Q: An exposed phenylalanine sits among glutamates on a helix of this target, an acyl carrier protein from Nitrospirota. The binder is a nanobody, numbered sequentially along its chain.

Target: MAPDLTIAERIRTELAKRLKRDVSAIQPHHSLRNDLGLDSADAIELVFYLEEAFDFEVPDLDFRKFTTVSEVIAYVEGRLKTA

Starting binder: QVQLVESGGRLVQTGGSLRLSCAASGDIFSIIAMGWFRQAPGKEREFVAAIKLSNGNEYYADSVAGRFTISRDNAKNTVALQMNSLKPEDTAIYYCAALVRSPDYGVETYWGQGTQVTVSS

What kind of evidence is there?

A: Every structure and every shift in binding here is a prediction, with nothing measured. Each mutant is compared with the parent sequence, the best design up to that point.

Q: What does Y105D do in the binder's CDR3?

A: Y105 has no steady contact with the target, and the mutant ranks about the same. The aspartate only grazes target R10 and Y49, probably too lightly to matter.

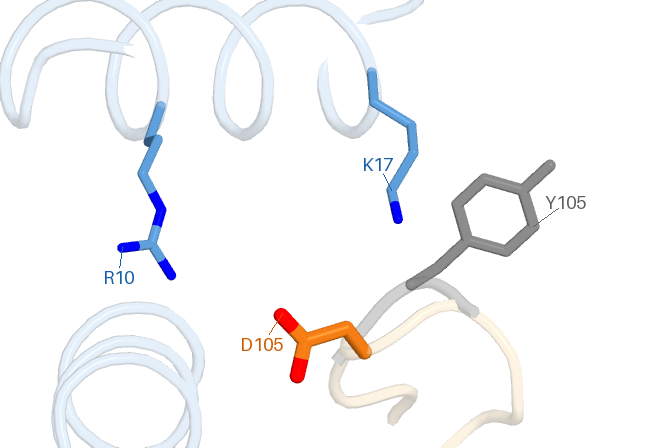
Y105D is shown with target R10 and K17, with the old side chain gray, the new one orange and target residues blue. Each close-up shows one of several predicted models, with close polar atoms joined by dashes; the discussion ignores those that don't recur across predictions.

Q: And A33G, in CDR1?

A: A33 rests against that phenylalanine, target F48. The ranking holds steady. Glycine hardly reaches the ring and some salt bridges elsewhere drop out, while binder L99 picks up target I44, perhaps compensating.

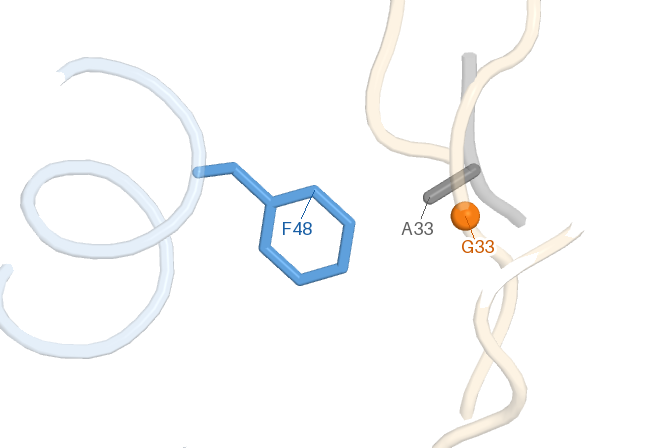
A33G is shown beside target F48.

Q: What about Y59R in CDR2 together with R101G in CDR3?

A: Y59 lies against target D60 and L61, and R101 forms a salt bridge with target E52. This mutant ranks worse. R59 reaches target E51 and the V58 backbone instead, while G101 has no steady partner. Either the lost packing or the lost bridge could be responsible.

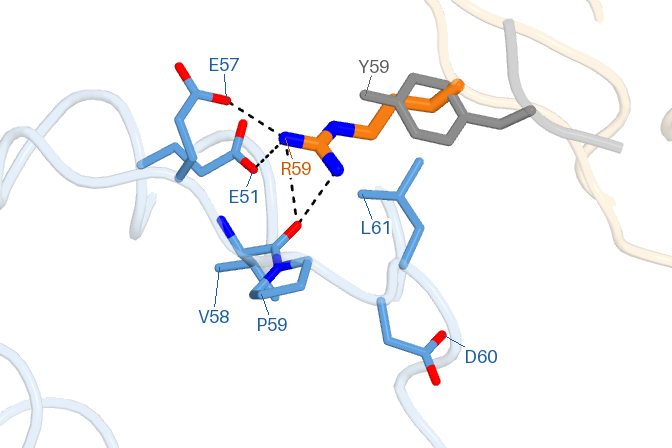
Y59R is shown with target E51, V58, D60 and L61.

Q: How does G106S fare in CDR3?

A: G106 just brushes target Y49. The mutant ranks level with the parent sequence, although serine hydrogen-bonds to target E14 and binder D104 pairs with target K17. Such polar contacts may barely repay the water they displace.

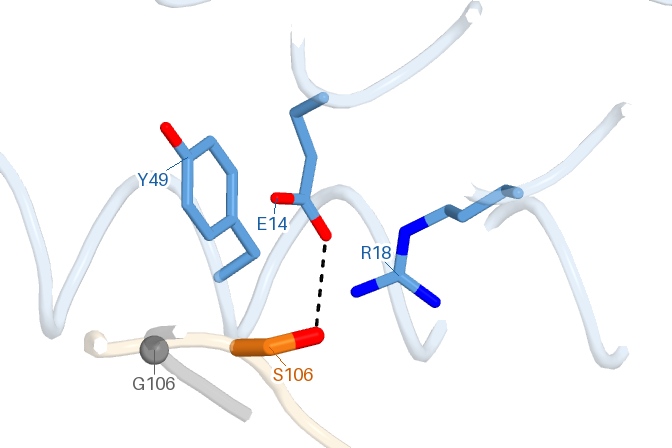
G106S is shown with target E14, R18 and Y49.

Q: Suppose K52W in CDR2 is combined with L99I in CDR3?

A: Both original residues touch target F48, and K52 also forms salt bridges with target E51 and E57. The pair ranks worse. Both replacements still meet F48, and tryptophan leans on E51, but it cannot pair with a charge. That is a plausible cause, though neither mutation is isolated.

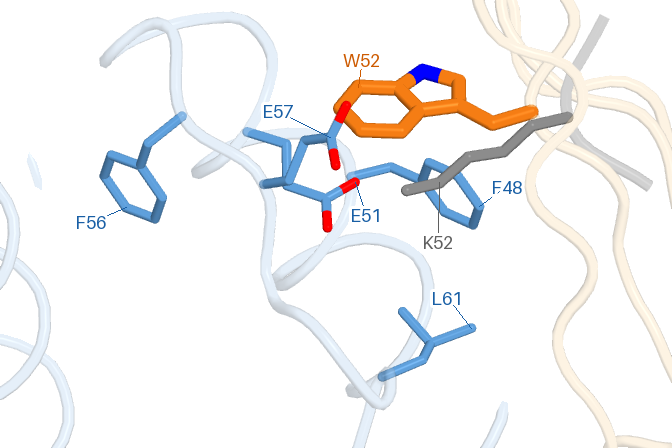
K52W is shown with target F48, E51 and E57.

Q: What happens with N57Y in CDR2?

A: Binder N57 scarcely touches target E57, and the rank is essentially unchanged. Tyrosine stays just as marginal, and the loss of a few contacts elsewhere carries no evident cost.

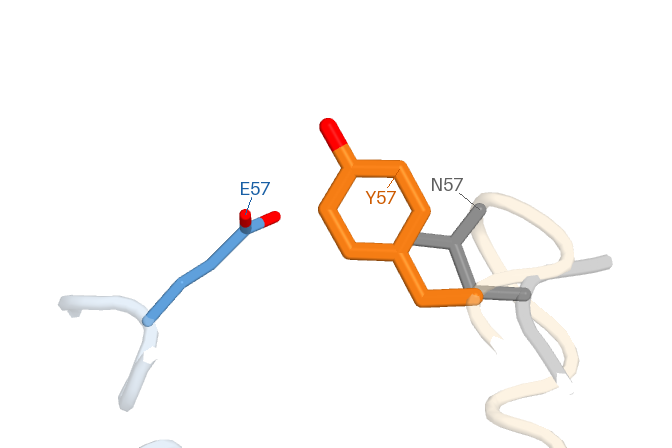
N57Y is shown near target E57.

Q: And G106T?

A: The glycine, again, only skims target Y49. This mutant ranks better and becomes the parent sequence. Threonine also just skims Y49, so contacts do not explain the gain. Its branched side chain might restrain the loop more than glycine or serine does.

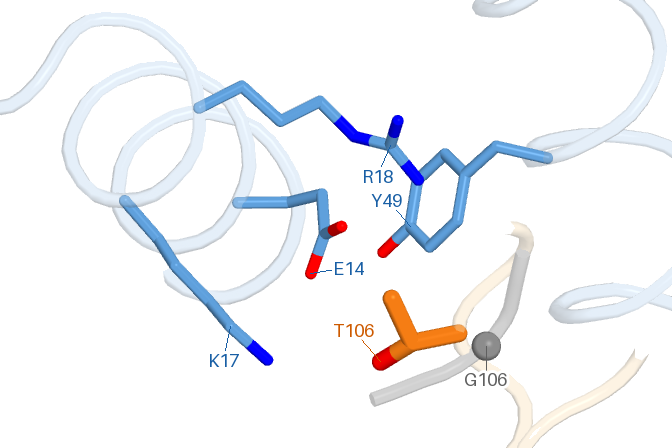
G106T is shown with target E14, K17, R18 and Y49.

Q: What comes of I32R in CDR1 with Y59M?

A: I32 sits against target E52. Y59 covers target D60 and L61 and here hydrogen-bonds to target E57. The combination ranks worse. R32 gains a salt bridge with E52, while M59 turns to target F48. Both mutants lacking Y59 fall back, suggesting that its ring matters, but each carries a second mutation.

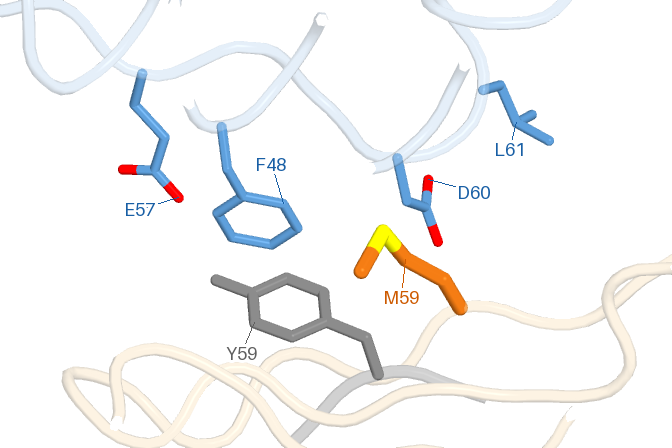
Y59M is shown with target F48, E57, D60 and L61.

Q: How about L99R?

A: L99 presses on target F48, and the mutant ranks far worse. Arginine keeps that contact and pairs with target E45, but comes near the like charge of target R18. The binder shifts, losing contacts with target R33, S40 and E52. A charge seems ill suited to this spot beside the ring.

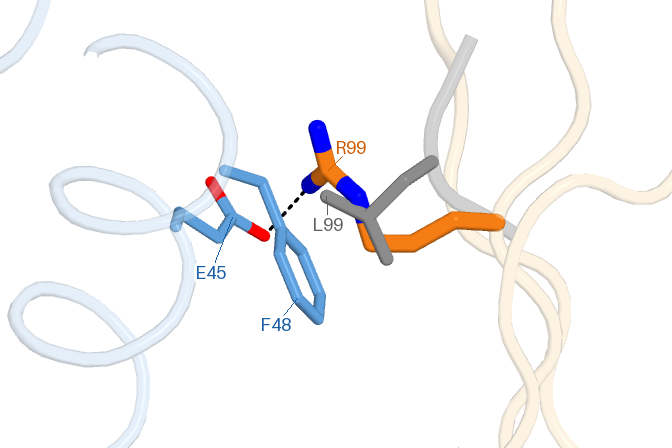
L99R is shown with target E45 and F48.

Q: What does A33G do now that T106 is present?

A: A33 still contacts target F48, and the mutation again makes no real difference to the rank. Glycine largely lets go, while binder I32 moves onto the ring and may cover for it.

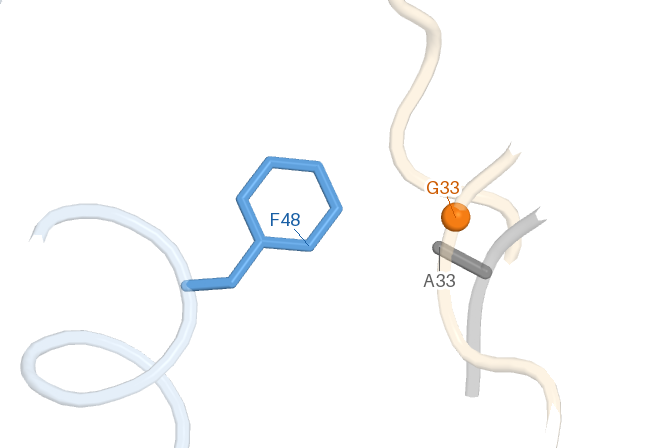
A33G is shown next to target F48.

Q: And E58T in CDR2 paired with L99I?

A: E58 has no stable target partner, while L99 lies on target F48. Together they rank better, and both join the parent sequence. T58 has no partner either and I99 stays on F48, so the contacts offer no explanation. Removing a negative charge near an acidic target could help, as could isoleucine's shape, but the credit cannot be divided.

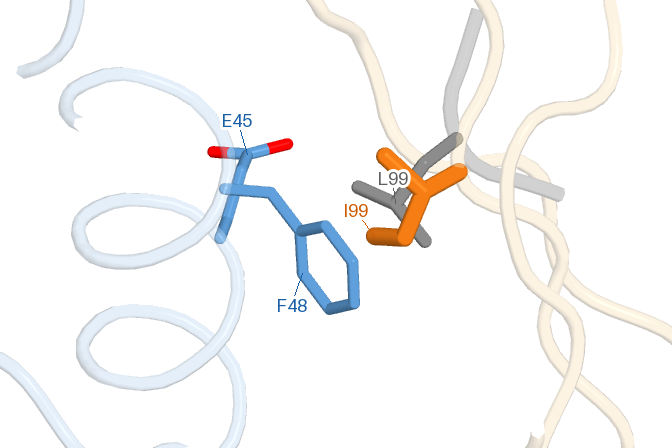
L99I is shown with target E45 and F48.

Q: What follows from I99K?

A: I99 packs against target F48. The lysine mutant ranks far worse, and no reliable binding arrangement emerges. Taken with the arginine result, this suggests that the position needs a hydrophobic side chain, despite the nearby target E45.

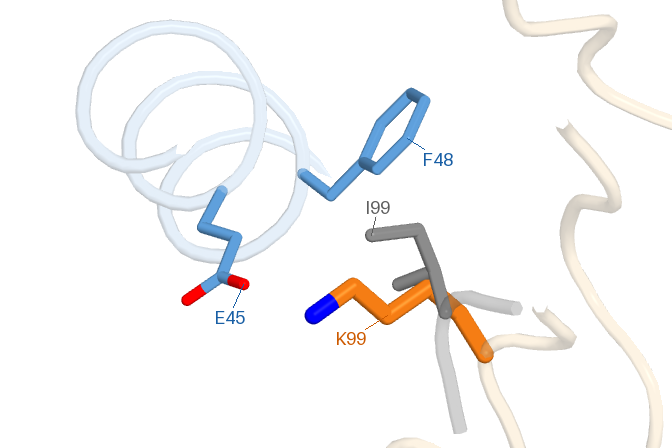
I99K is shown with target E45 and F48.

Q: How does D104G do in CDR3?

A: D104 has a backbone hydrogen bond with target K17. The mutant ranks much like the parent sequence. Glycine loses that bond and binder Y105 leaves target K17 and R18, but binder T106 bonds to target E14. This stretch appears to have interchangeable ways of settling.

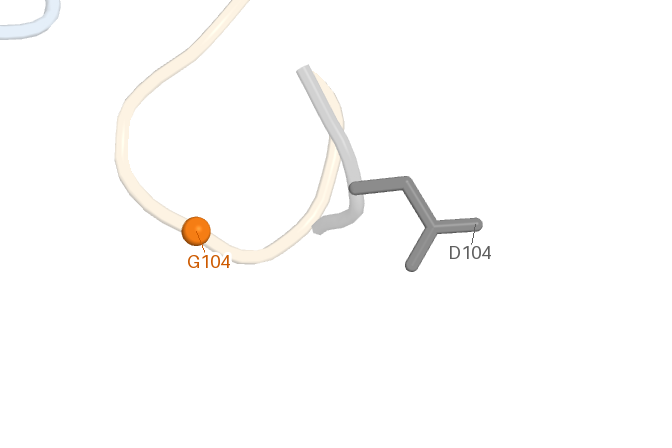
D104G is shown with the old binder laid onto the new pose and no target residue close enough to draw.

Q: What about I28T in CDR1 with K52R?

A: I28 makes no lasting target contact, whereas K52 touches target F48 and pairs with target E51 and E57. The ranking stays put. T28 remains unengaged, and arginine gives up F48 but keeps both salt bridges, which suggests that charge is what counts here.

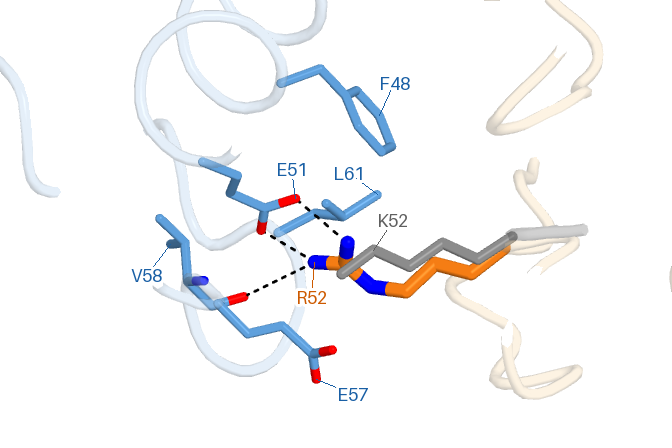
K52R is shown with target F48, E51 and E57.

Q: And Y105W with V107E, both in CDR3?

A: In this parent sequence, Y105 lies along target K17 and R18, and V107 nestles against target F48, Y49 and E52. Each has a backbone hydrogen bond with R18. The mutant ranks far worse, with no trustworthy docked structure. Glutamate beside aromatic rings and another acid is a likely culprit, though tryptophan's bulk could also contribute.

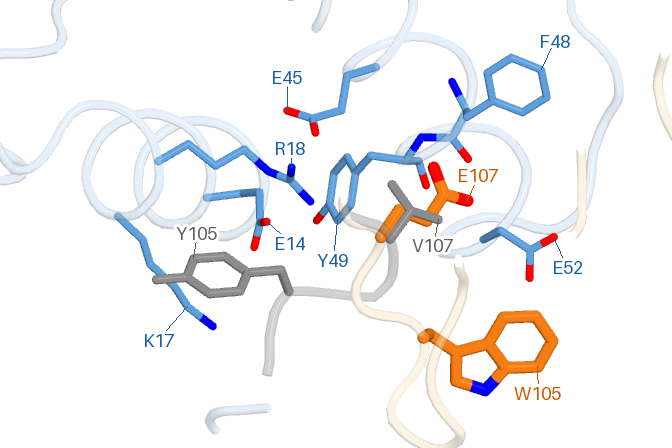
V107E and Y105W are laid onto the earlier design's pose, with target K17, R18, F48, Y49 and E52.

Q: What does E108T do in CDR3?

A: E108 barely reaches target E45, and the rank shows no clear change. Threonine is equally peripheral. Binder T106 gains hydrogen bonds to target E14 and R18 as binder D104 and Y105 lose contacts, apparently an even trade.

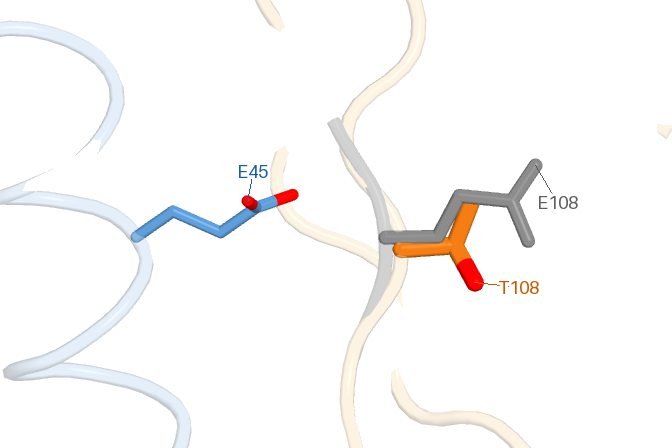
E108T is shown near target E45.

Q: And Y105F?

A: Y105 rests on target K17 and R18, with its backbone bond to the latter. The mutant ranks on a par with the parent sequence. Phenylalanine preserves these contacts, so the hydroxyl looks dispensable.

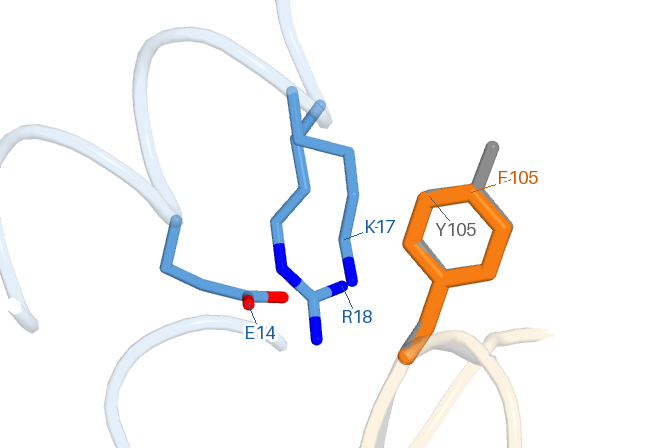
Y105F is shown with target E14, K17 and R18.

Q: How does D104Q compare?

A: D104 holds target K17 through a backbone hydrogen bond. The mutant ranks neither better nor worse. Glutamine keeps the bond, which evidently needs no negative charge.

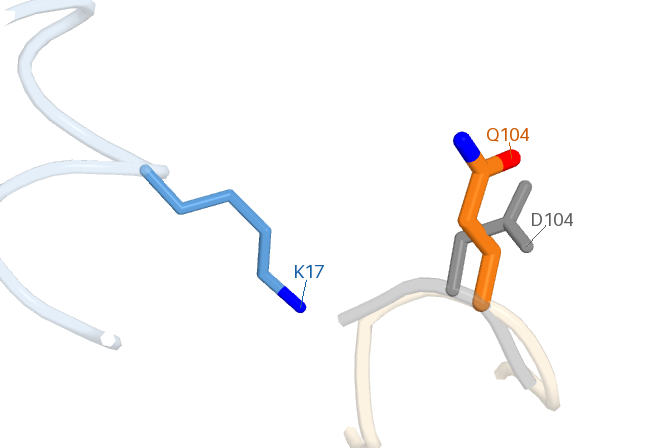
D104Q is shown beside target K17.

Q: What about K52R together with D104G?

A: K52 meets target F48, E51 and E57, and D104 bonds to target K17. This pair ranks about the same. Arginine keeps the E51 salt bridge and lies against E57. Glycine lets go, and binder T106 bonds to target E14 and R18 while binder Y105 detaches, probably another even exchange.

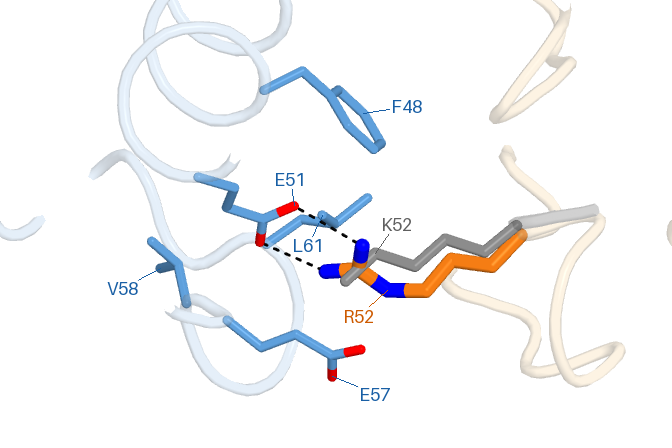
K52R is shown with target F48, E51 and E57.

Q: Which design comes out best overall?

A: The one carrying E58T, L99I and G106T. It ranks far better than the start in predicted binding, and its modelled interface is moderately confident.

Final binder: QVQLVESGGRLVQTGGSLRLSCAASGDIFSIIAMGWFRQAPGKEREFVAAIKLSNGNTYYADSVAGRFTISRDNAKNTVALQMNSLKPEDTAIYYCAAIVRSPDYTVETYWGQGTQVTVSS

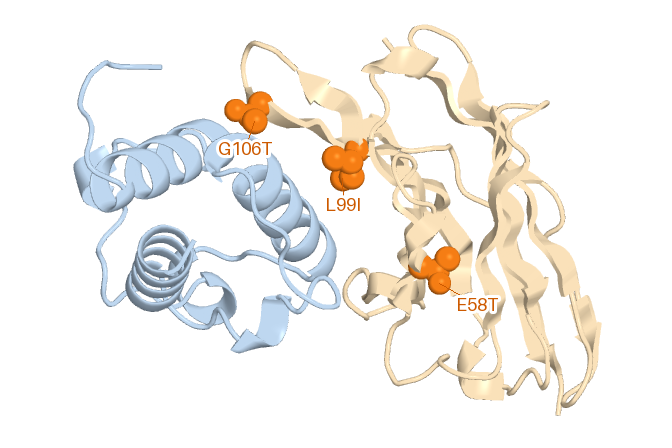
The final complex is shown with the target pale blue, the binder pale orange and the side chains that differ from the start as orange spheres.

Q: So what does this target want from a binder?

A: The predictions favor hydrophobic cover for target F48 and Y49, supplied by binder I99 and V107. Threonine is preferred at binder 106, where it ends up against target Y49 and E52.

Around that center, they favor positive partners for the target's acids: lysine or arginine at binder 52 for target E51 and E57, and probably R101 for target E52. Binder Y59 seems worth keeping against target D60 and L61, although the evidence for these positions comes from paired mutations.

The binder's framework also carries the interface, though it goes unmutated. Its F37, F47 and W111 cover target A41 and I44, its R45 pairs with target D39 and D42, and its E44 pairs with target R33. Binder positions 33, 57, 104 and 108 tolerate the substitutions tried.

The predictions argue most clearly against a positive charge at binder 99, even one that makes a salt bridge. With less certainty, they also disfavor an acid at binder 107 and giving up the charge at binder 52.